Target, a DUF1127 domain-containing protein from Rhodobacterales: MAYANITEHLGHGLTARIRTALDAYKAARTQRAEYRRTVDELSNLSDRELTDLGLGRYDIPEVARRHVYGH

Starting nanobody, numbered sequentially along the chain: QVQLVESGGGLVQAGDSLTLSCAASGRTDSIKVVGWFRQHPGKEREFVASILWSIGLSYYADSVKGRFTISRDDVKNMVYLQMNSLKPEDTAVYYCAAILGYRRNIRPAEAAYWGQGTQVTVSS

Structure prediction before any mutation:
């Protein structure tokens, strides 16, 4: 392969990998913030309000995880 | 008070997708839950899906799980119902409802405000 083709290919591949890593970091940061917000909002509800939603206070971490992360 | 306006209904074929919108206006700060209900001809309104306004936690009727998705845009005061893989039995008038308290089982009597309804017709 010619130098220009190799250099261009490596440059594009590296730029794409950096962008992919940055996008993944931003997504993970967004999900952690959403998880924390969900836990905080549910934790601020009274026991009665949680019961009306069909939740116990000990359910909050699991419910927030499933809501934000899907599992 | 609170006003709710549904839109997006229409006639579609079985297997099609359709998105309903519910625009909330007025004193929306009191809303805790927004729900979609539907009414088949000659039947009472039945629950379809609901979403907690502040955190987006959602619940679905068994008959629509996996096919319907409720979402909200709290900046625009909008709630959406994305309906995929529509079946003829999904034919109904769909209503948006605002609930001012948190509830496990959302029944029509618990809604404080209703929209006018939008017709969805799914032909085979």

All structures and binding outcomes here are computed, and none has been checked by experiment.

The first mutant carries Y102→R and R104→S in CDR3, and its predicted binding is far weaker than the starting nanobody's. Originally, Y102 lies against target L45, E49 and L53, while R104 touches target L53 and hydrogen-bonds to D52, backbone to backbone. The mutant cannot be placed reliably, so the cause is unclear. The starting design remains the template.

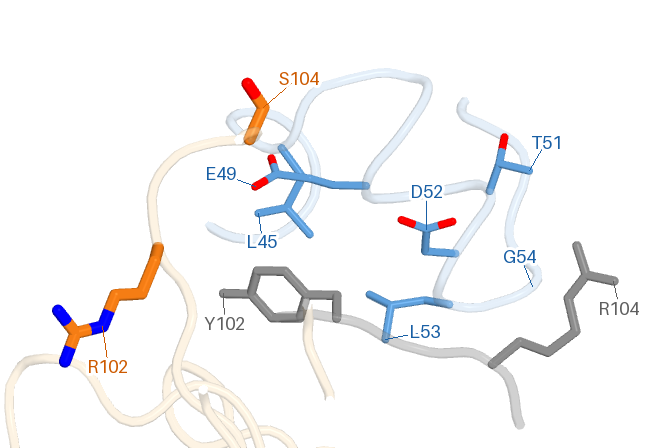
Y102→R and R104→S overlaid on the template's pose, with old side chains gray, new ones orange and target residues, including L45, E49, D52 and L53, blue. These views use one predicted model apiece and draw its polar contacts as dashes; the text follows the consensus of the predictions, so the two can differ.

With V34→M, L52→Y and R104→S, computed binding goes down. In the template, V34 of CDR1 has no lasting target contact, and L52 of CDR2 rests on target L53. No dependable complex emerges to explain the loss, and the template stays.

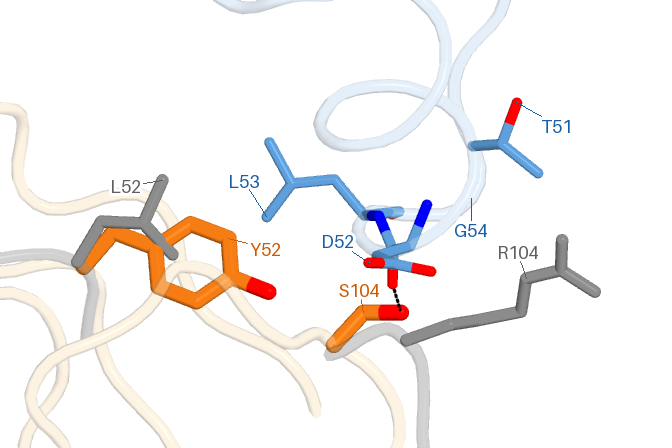
L52→Y and R104→S, shown with target T51, D52, L53 and G54.

Combining R103→K, R104→S and E110→D is predicted to be advantageous. Binder S104 keeps the backbone pairing with target D52 and the contact with L53, and adds a hydrogen bond to the D52 backbone, a job that suits a short hydroxyl side chain. Binder K103 loses arginine's salt bridge to target D52, binder I55 slips off target T38, and position 110 stays out of the interface. The new bond may offset these losses, though no substitution is isolated. This mutant becomes the template.

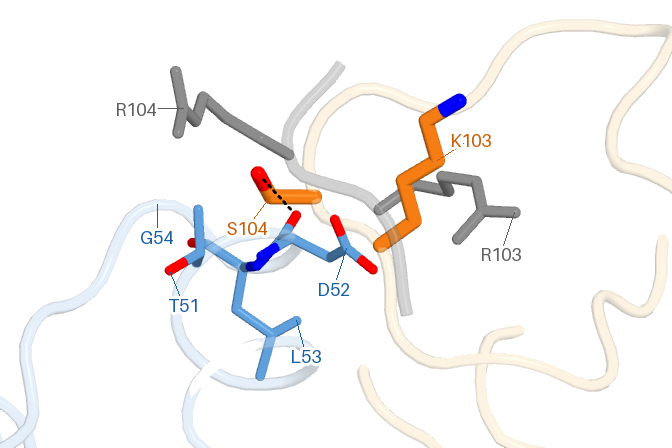
R103→K and R104→S beside target D52 and L53.

Next come V34→M, L52→Y and Y102→R, and predicted binding is improved. Binder Y52 retains the contact with target L53 and also reaches E41, lying against it and forming a hydrogen bond that leucine's side chain cannot. Binder R102 stays on target L45 and makes a salt bridge with E49, while M34 has no regular partner. Elsewhere, binder I55 regains target T38 and binder Y59 meets target L53. All three substitutions are carried forward. Each appeared earlier in a mutant predicted to bind worse, so their value seems to depend on the surrounding sequence.

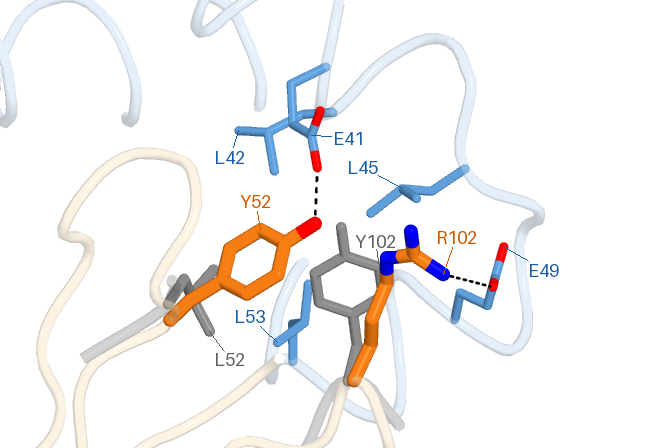
L52→Y and Y102→R among target E41, L42, L45, E49 and L53.

Y52→D with L57→G is predicted to be very damaging. The template's Y52 engages target E41 and L53, and its L57 covers target V63 and H67. The mutant has no trustworthy pose, but aspartate would plausibly repel E41, and glycine leaves no side chain for the V63 patch.

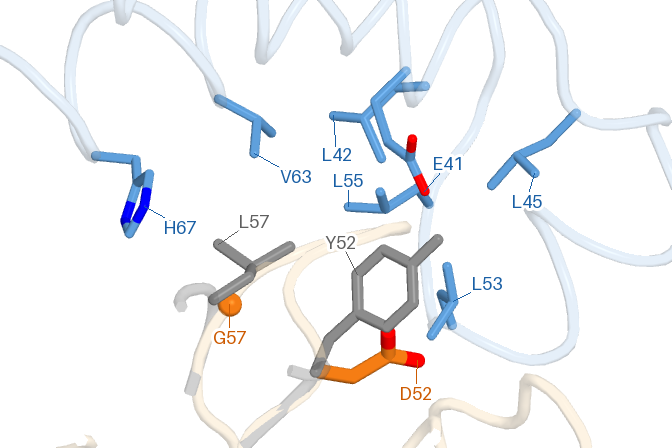
Y52→D and L57→G superimposed on the template's pose, near target E41, L53, V63 and H67.

When I55→V joins L57→A, computed binding drops sharply. Binder I55 normally nestles against target T38, E41 and L42, with a backbone hydrogen bond to H67. New contacts cannot be assigned, but both substitutions shorten hydrophobic side chains and may leave this helical surface poorly covered.

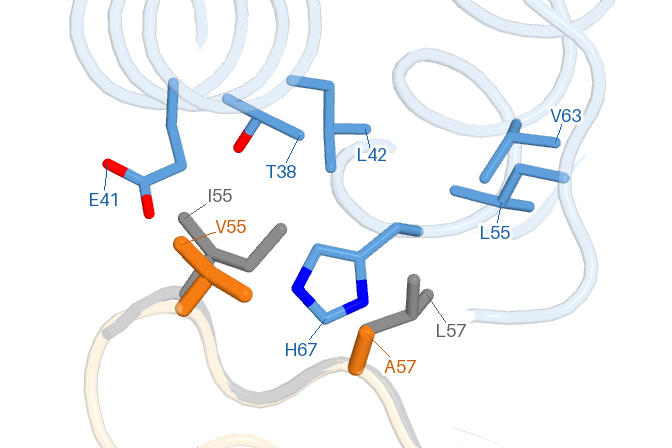
I55→V and L57→A on the template's pose, with target T38, E41, L42, V63 and H67.

A mutant bearing L57→A, Y59→L and S104→D is predicted to bind much worse. In the template, Y59 and S104 both touch target L53 and hydrogen-bond to its backbone. With no settled pose, the reasons are conjecture: leucine lacks the tyrosine hydroxyl, aspartate brings negative charge toward target D52, and alanine again shortens the reach to target V63.

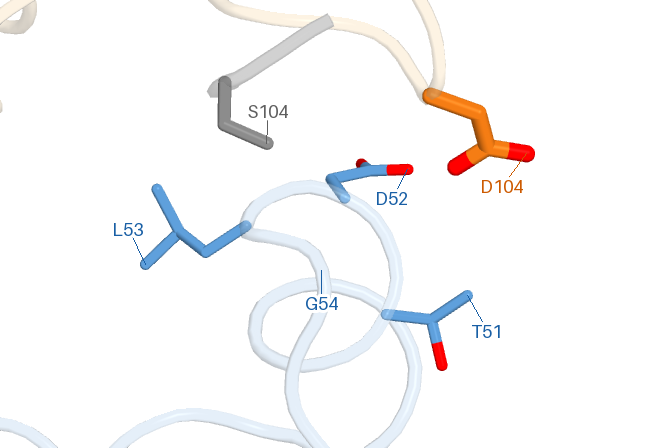
S104→D placed on the template's pose next to target D52 and L53.

For S54→G, L57→F and S104→I, predicted binding is greatly reduced. The template's serines hydrogen-bond to the target, S54 to E41 and S104 to the D52 and L53 backbone. Both hydroxyls disappear, and phenylalanine may fit poorly against target V63 and H67, although the modelled complex is too uncertain to tell.

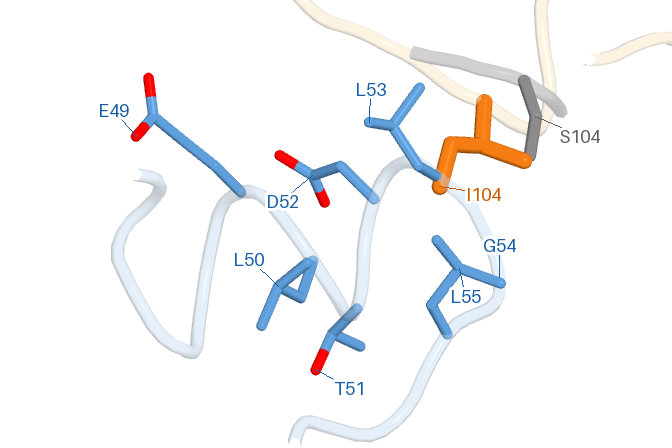
S104→I overlaid on the template's pose, along target residues E49 to L55.

The neighbouring substitutions I55→L and G56→T make predicted binding far weaker. Binder G56 only grazes target H67, whereas I55 is closely engaged with target T38, E41 and L42. The mutant's placement is unresolved. Leucine's different branching could spoil the fit, or threonine could restrict a turn that glycine permits.

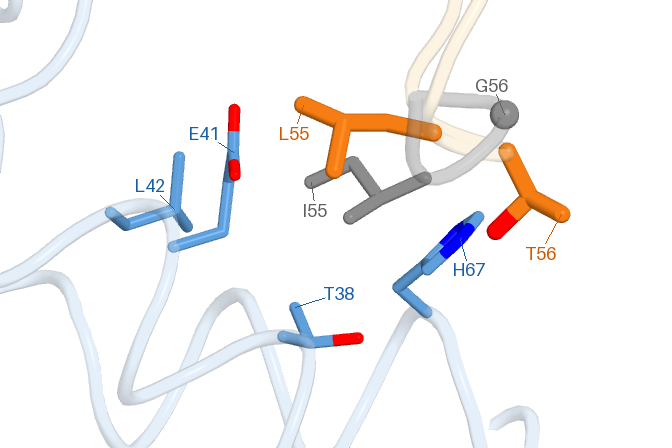
I55→L and G56→T on the template's pose, facing target T38, E41, L42 and H67.

Together, S54→N, I55→P and S104→G are predicted to be severely damaging. They alter the binder's partners for target E41, H67 and D52 at once, and no credible arrangement is found. Proline lacks a backbone NH and constrains the loop, which might disturb the hydrogen bond to H67.

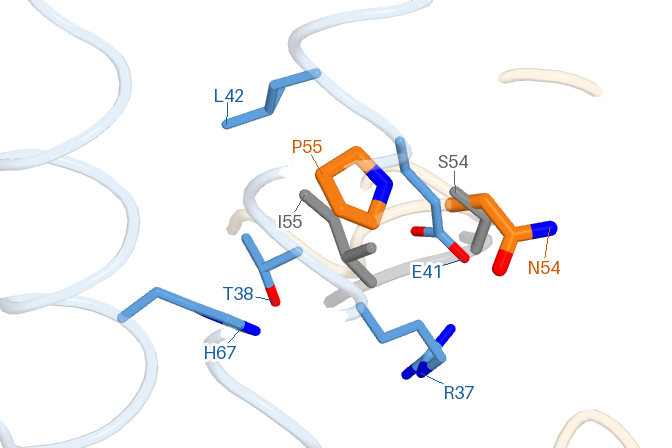
S54→N and I55→P with target R37, T38, E41, L42 and H67.

After G56→N, L57→I and S104→Q, computed binding goes down steeply. The template's L57 meets target V63 and H67, and its S104 sits close to the target backbone. Isoleucine's shape, glutamine's length or the loss of glycine could each interfere, but there are no reliable new contacts to distinguish them.

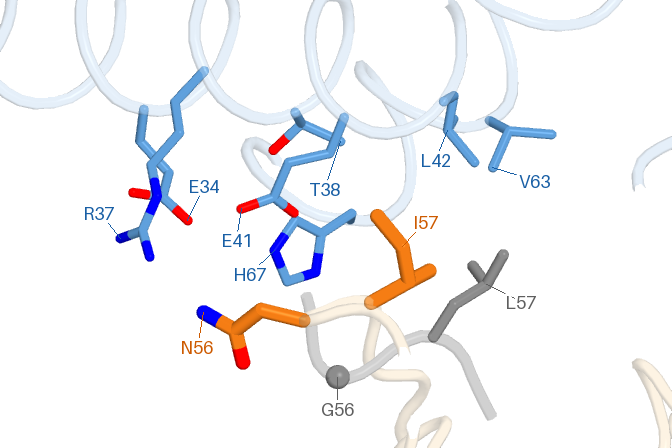
G56→N and L57→I, shown with target T38, E41, L42, V63 and H67.

With S58→T, G101→L and K103→R, predicted binding is stronger. Binder K103 merely brushes target D52 and L53, while the restored arginine forms a salt bridge with D52, despite the nearby positive charge of target R48. Positions 58 and 101 have no persistent target contact before or after. The salt bridge is the likeliest explanation, though indirect effects of the other two remain possible. All three enter the template.

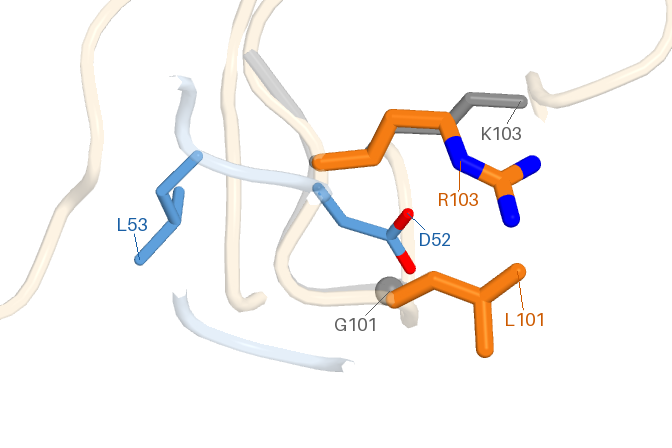
G101→L and K103→R, shown with target D52 and L53.

The Y52→H, L57→F and R102→K mutant is predicted to bind far worse. In the template, Y52 hydrogen-bonds to target E41, and R102 pairs with target E49 while touching L45 and L53. Histidine and lysine are shorter and may not reproduce these contacts, and phenylalanine may crowd target V63. No firm pose is available to check this.

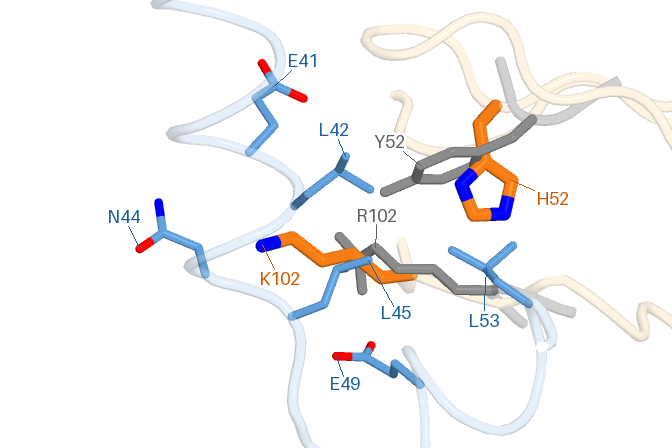
Y52→H and R102→K with target E41, L45, E49 and L53.

Introducing Y52→N, R103→N and S104→Q also lowers computed binding greatly. The template's R103 and S104 hold target D52 by its charge and its backbone, respectively. The new geometry is uncertain, but neutral asparagine cannot keep the salt bridge, and binder position 52 loses the ring that lay against target E41 and L53.

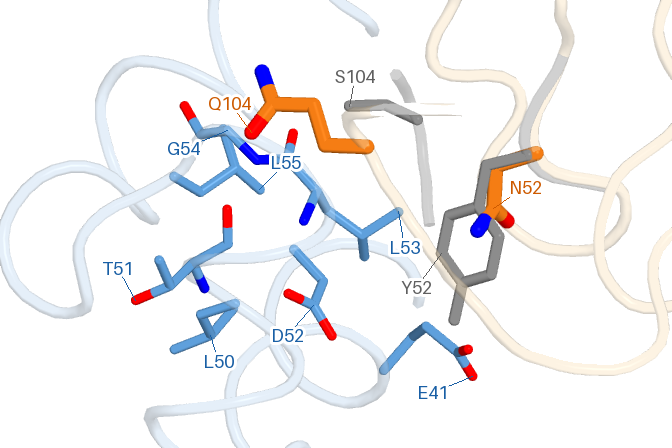
Y52→N and S104→Q superimposed on the template's pose, near target E41, D52 and L53.

I55→L, Y59→D and S104→D leave predicted binding much reduced. Binder Y59 and S104 had hydrogen-bonded to the backbone of target L53 and D52, respectively. The mutant finds no convincing placement. Added carboxylates are probably unwelcome beside that acidic stretch, and leucine may again fit the target's T38 and L42 less well.

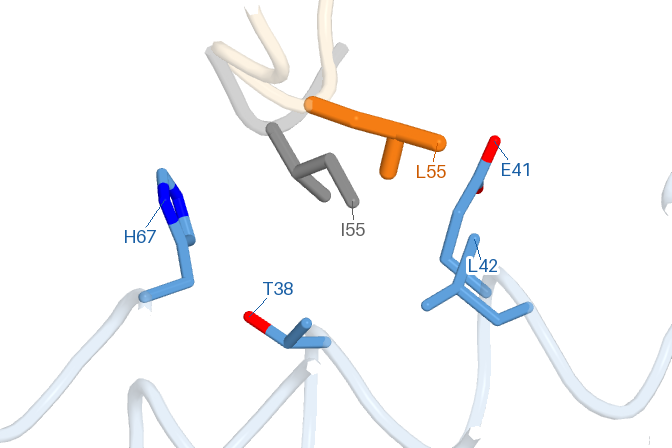
I55→L on the template's pose, beside target T38, E41, L42 and H67.

With I99→L and N105→R in CDR3, computed binding goes up. Neither new residue contacts the target consistently, and of the old pair only N105 skimmed target D52. Elsewhere, binder Y52 gains packing against target L42 and L45, binder R103 settles against target D52, and binder R102 leaves target L53. A small rearrangement of the loop may be responsible, since direct contacts do not explain the gain. Both substitutions are kept.

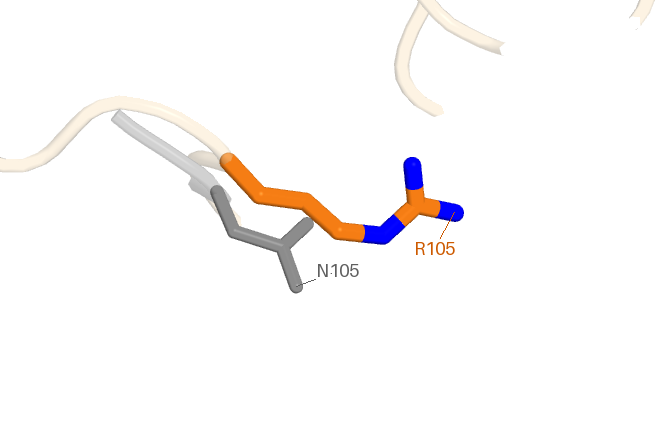
N105→R, with no target residue near enough to be drawn.

This mutant is the best overall, with a confidently modelled interface and predicted binding far stronger than at the start: QVQLVESGGGLVQAGDSLTLSCAASGRTDSIKVMGWFRQHPGKEREFVASIYWSIGLTYYADSVKGRFTISRDDVKNMVYLQMNSLKPEDTAVYYCAALLLRRSRIRPADAAYWGQGTQVTVSS

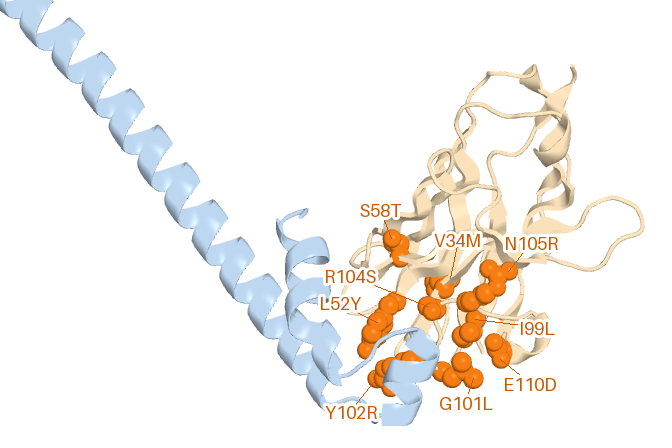
The whole final complex, with the target pale blue, the binder pale orange and side chains that differ from the start as orange spheres.

The predictions favor a binder that covers the target's hydrophobic L42, L45, L53 and V63 while supplying partners for its acidic E41, E49 and D52. In CDR2, that means a hydroxyl-bearing ring at Y52 and a small polar S54, both hydrogen-bonded to target E41. Aliphatic I55 fits against target T38, E41 and L42, and L57 against target L42, V63 and H67. In CDR3, the preferred set is R102 and R103, paired with target E49 and D52, and a compact S104 bonded to the backbone of target D52 and L53.

The predictions disfavor acidic residues at binder positions 52, 59 and 104, and every tested mutant that replaces S54, I55, G56 or L57, even conservatively. These substitutions all come in groups, so individual blame is uncertain. Combinations deserve retesting, because substitutions that accompany weaker predicted binding in one template can be part of a gain in another.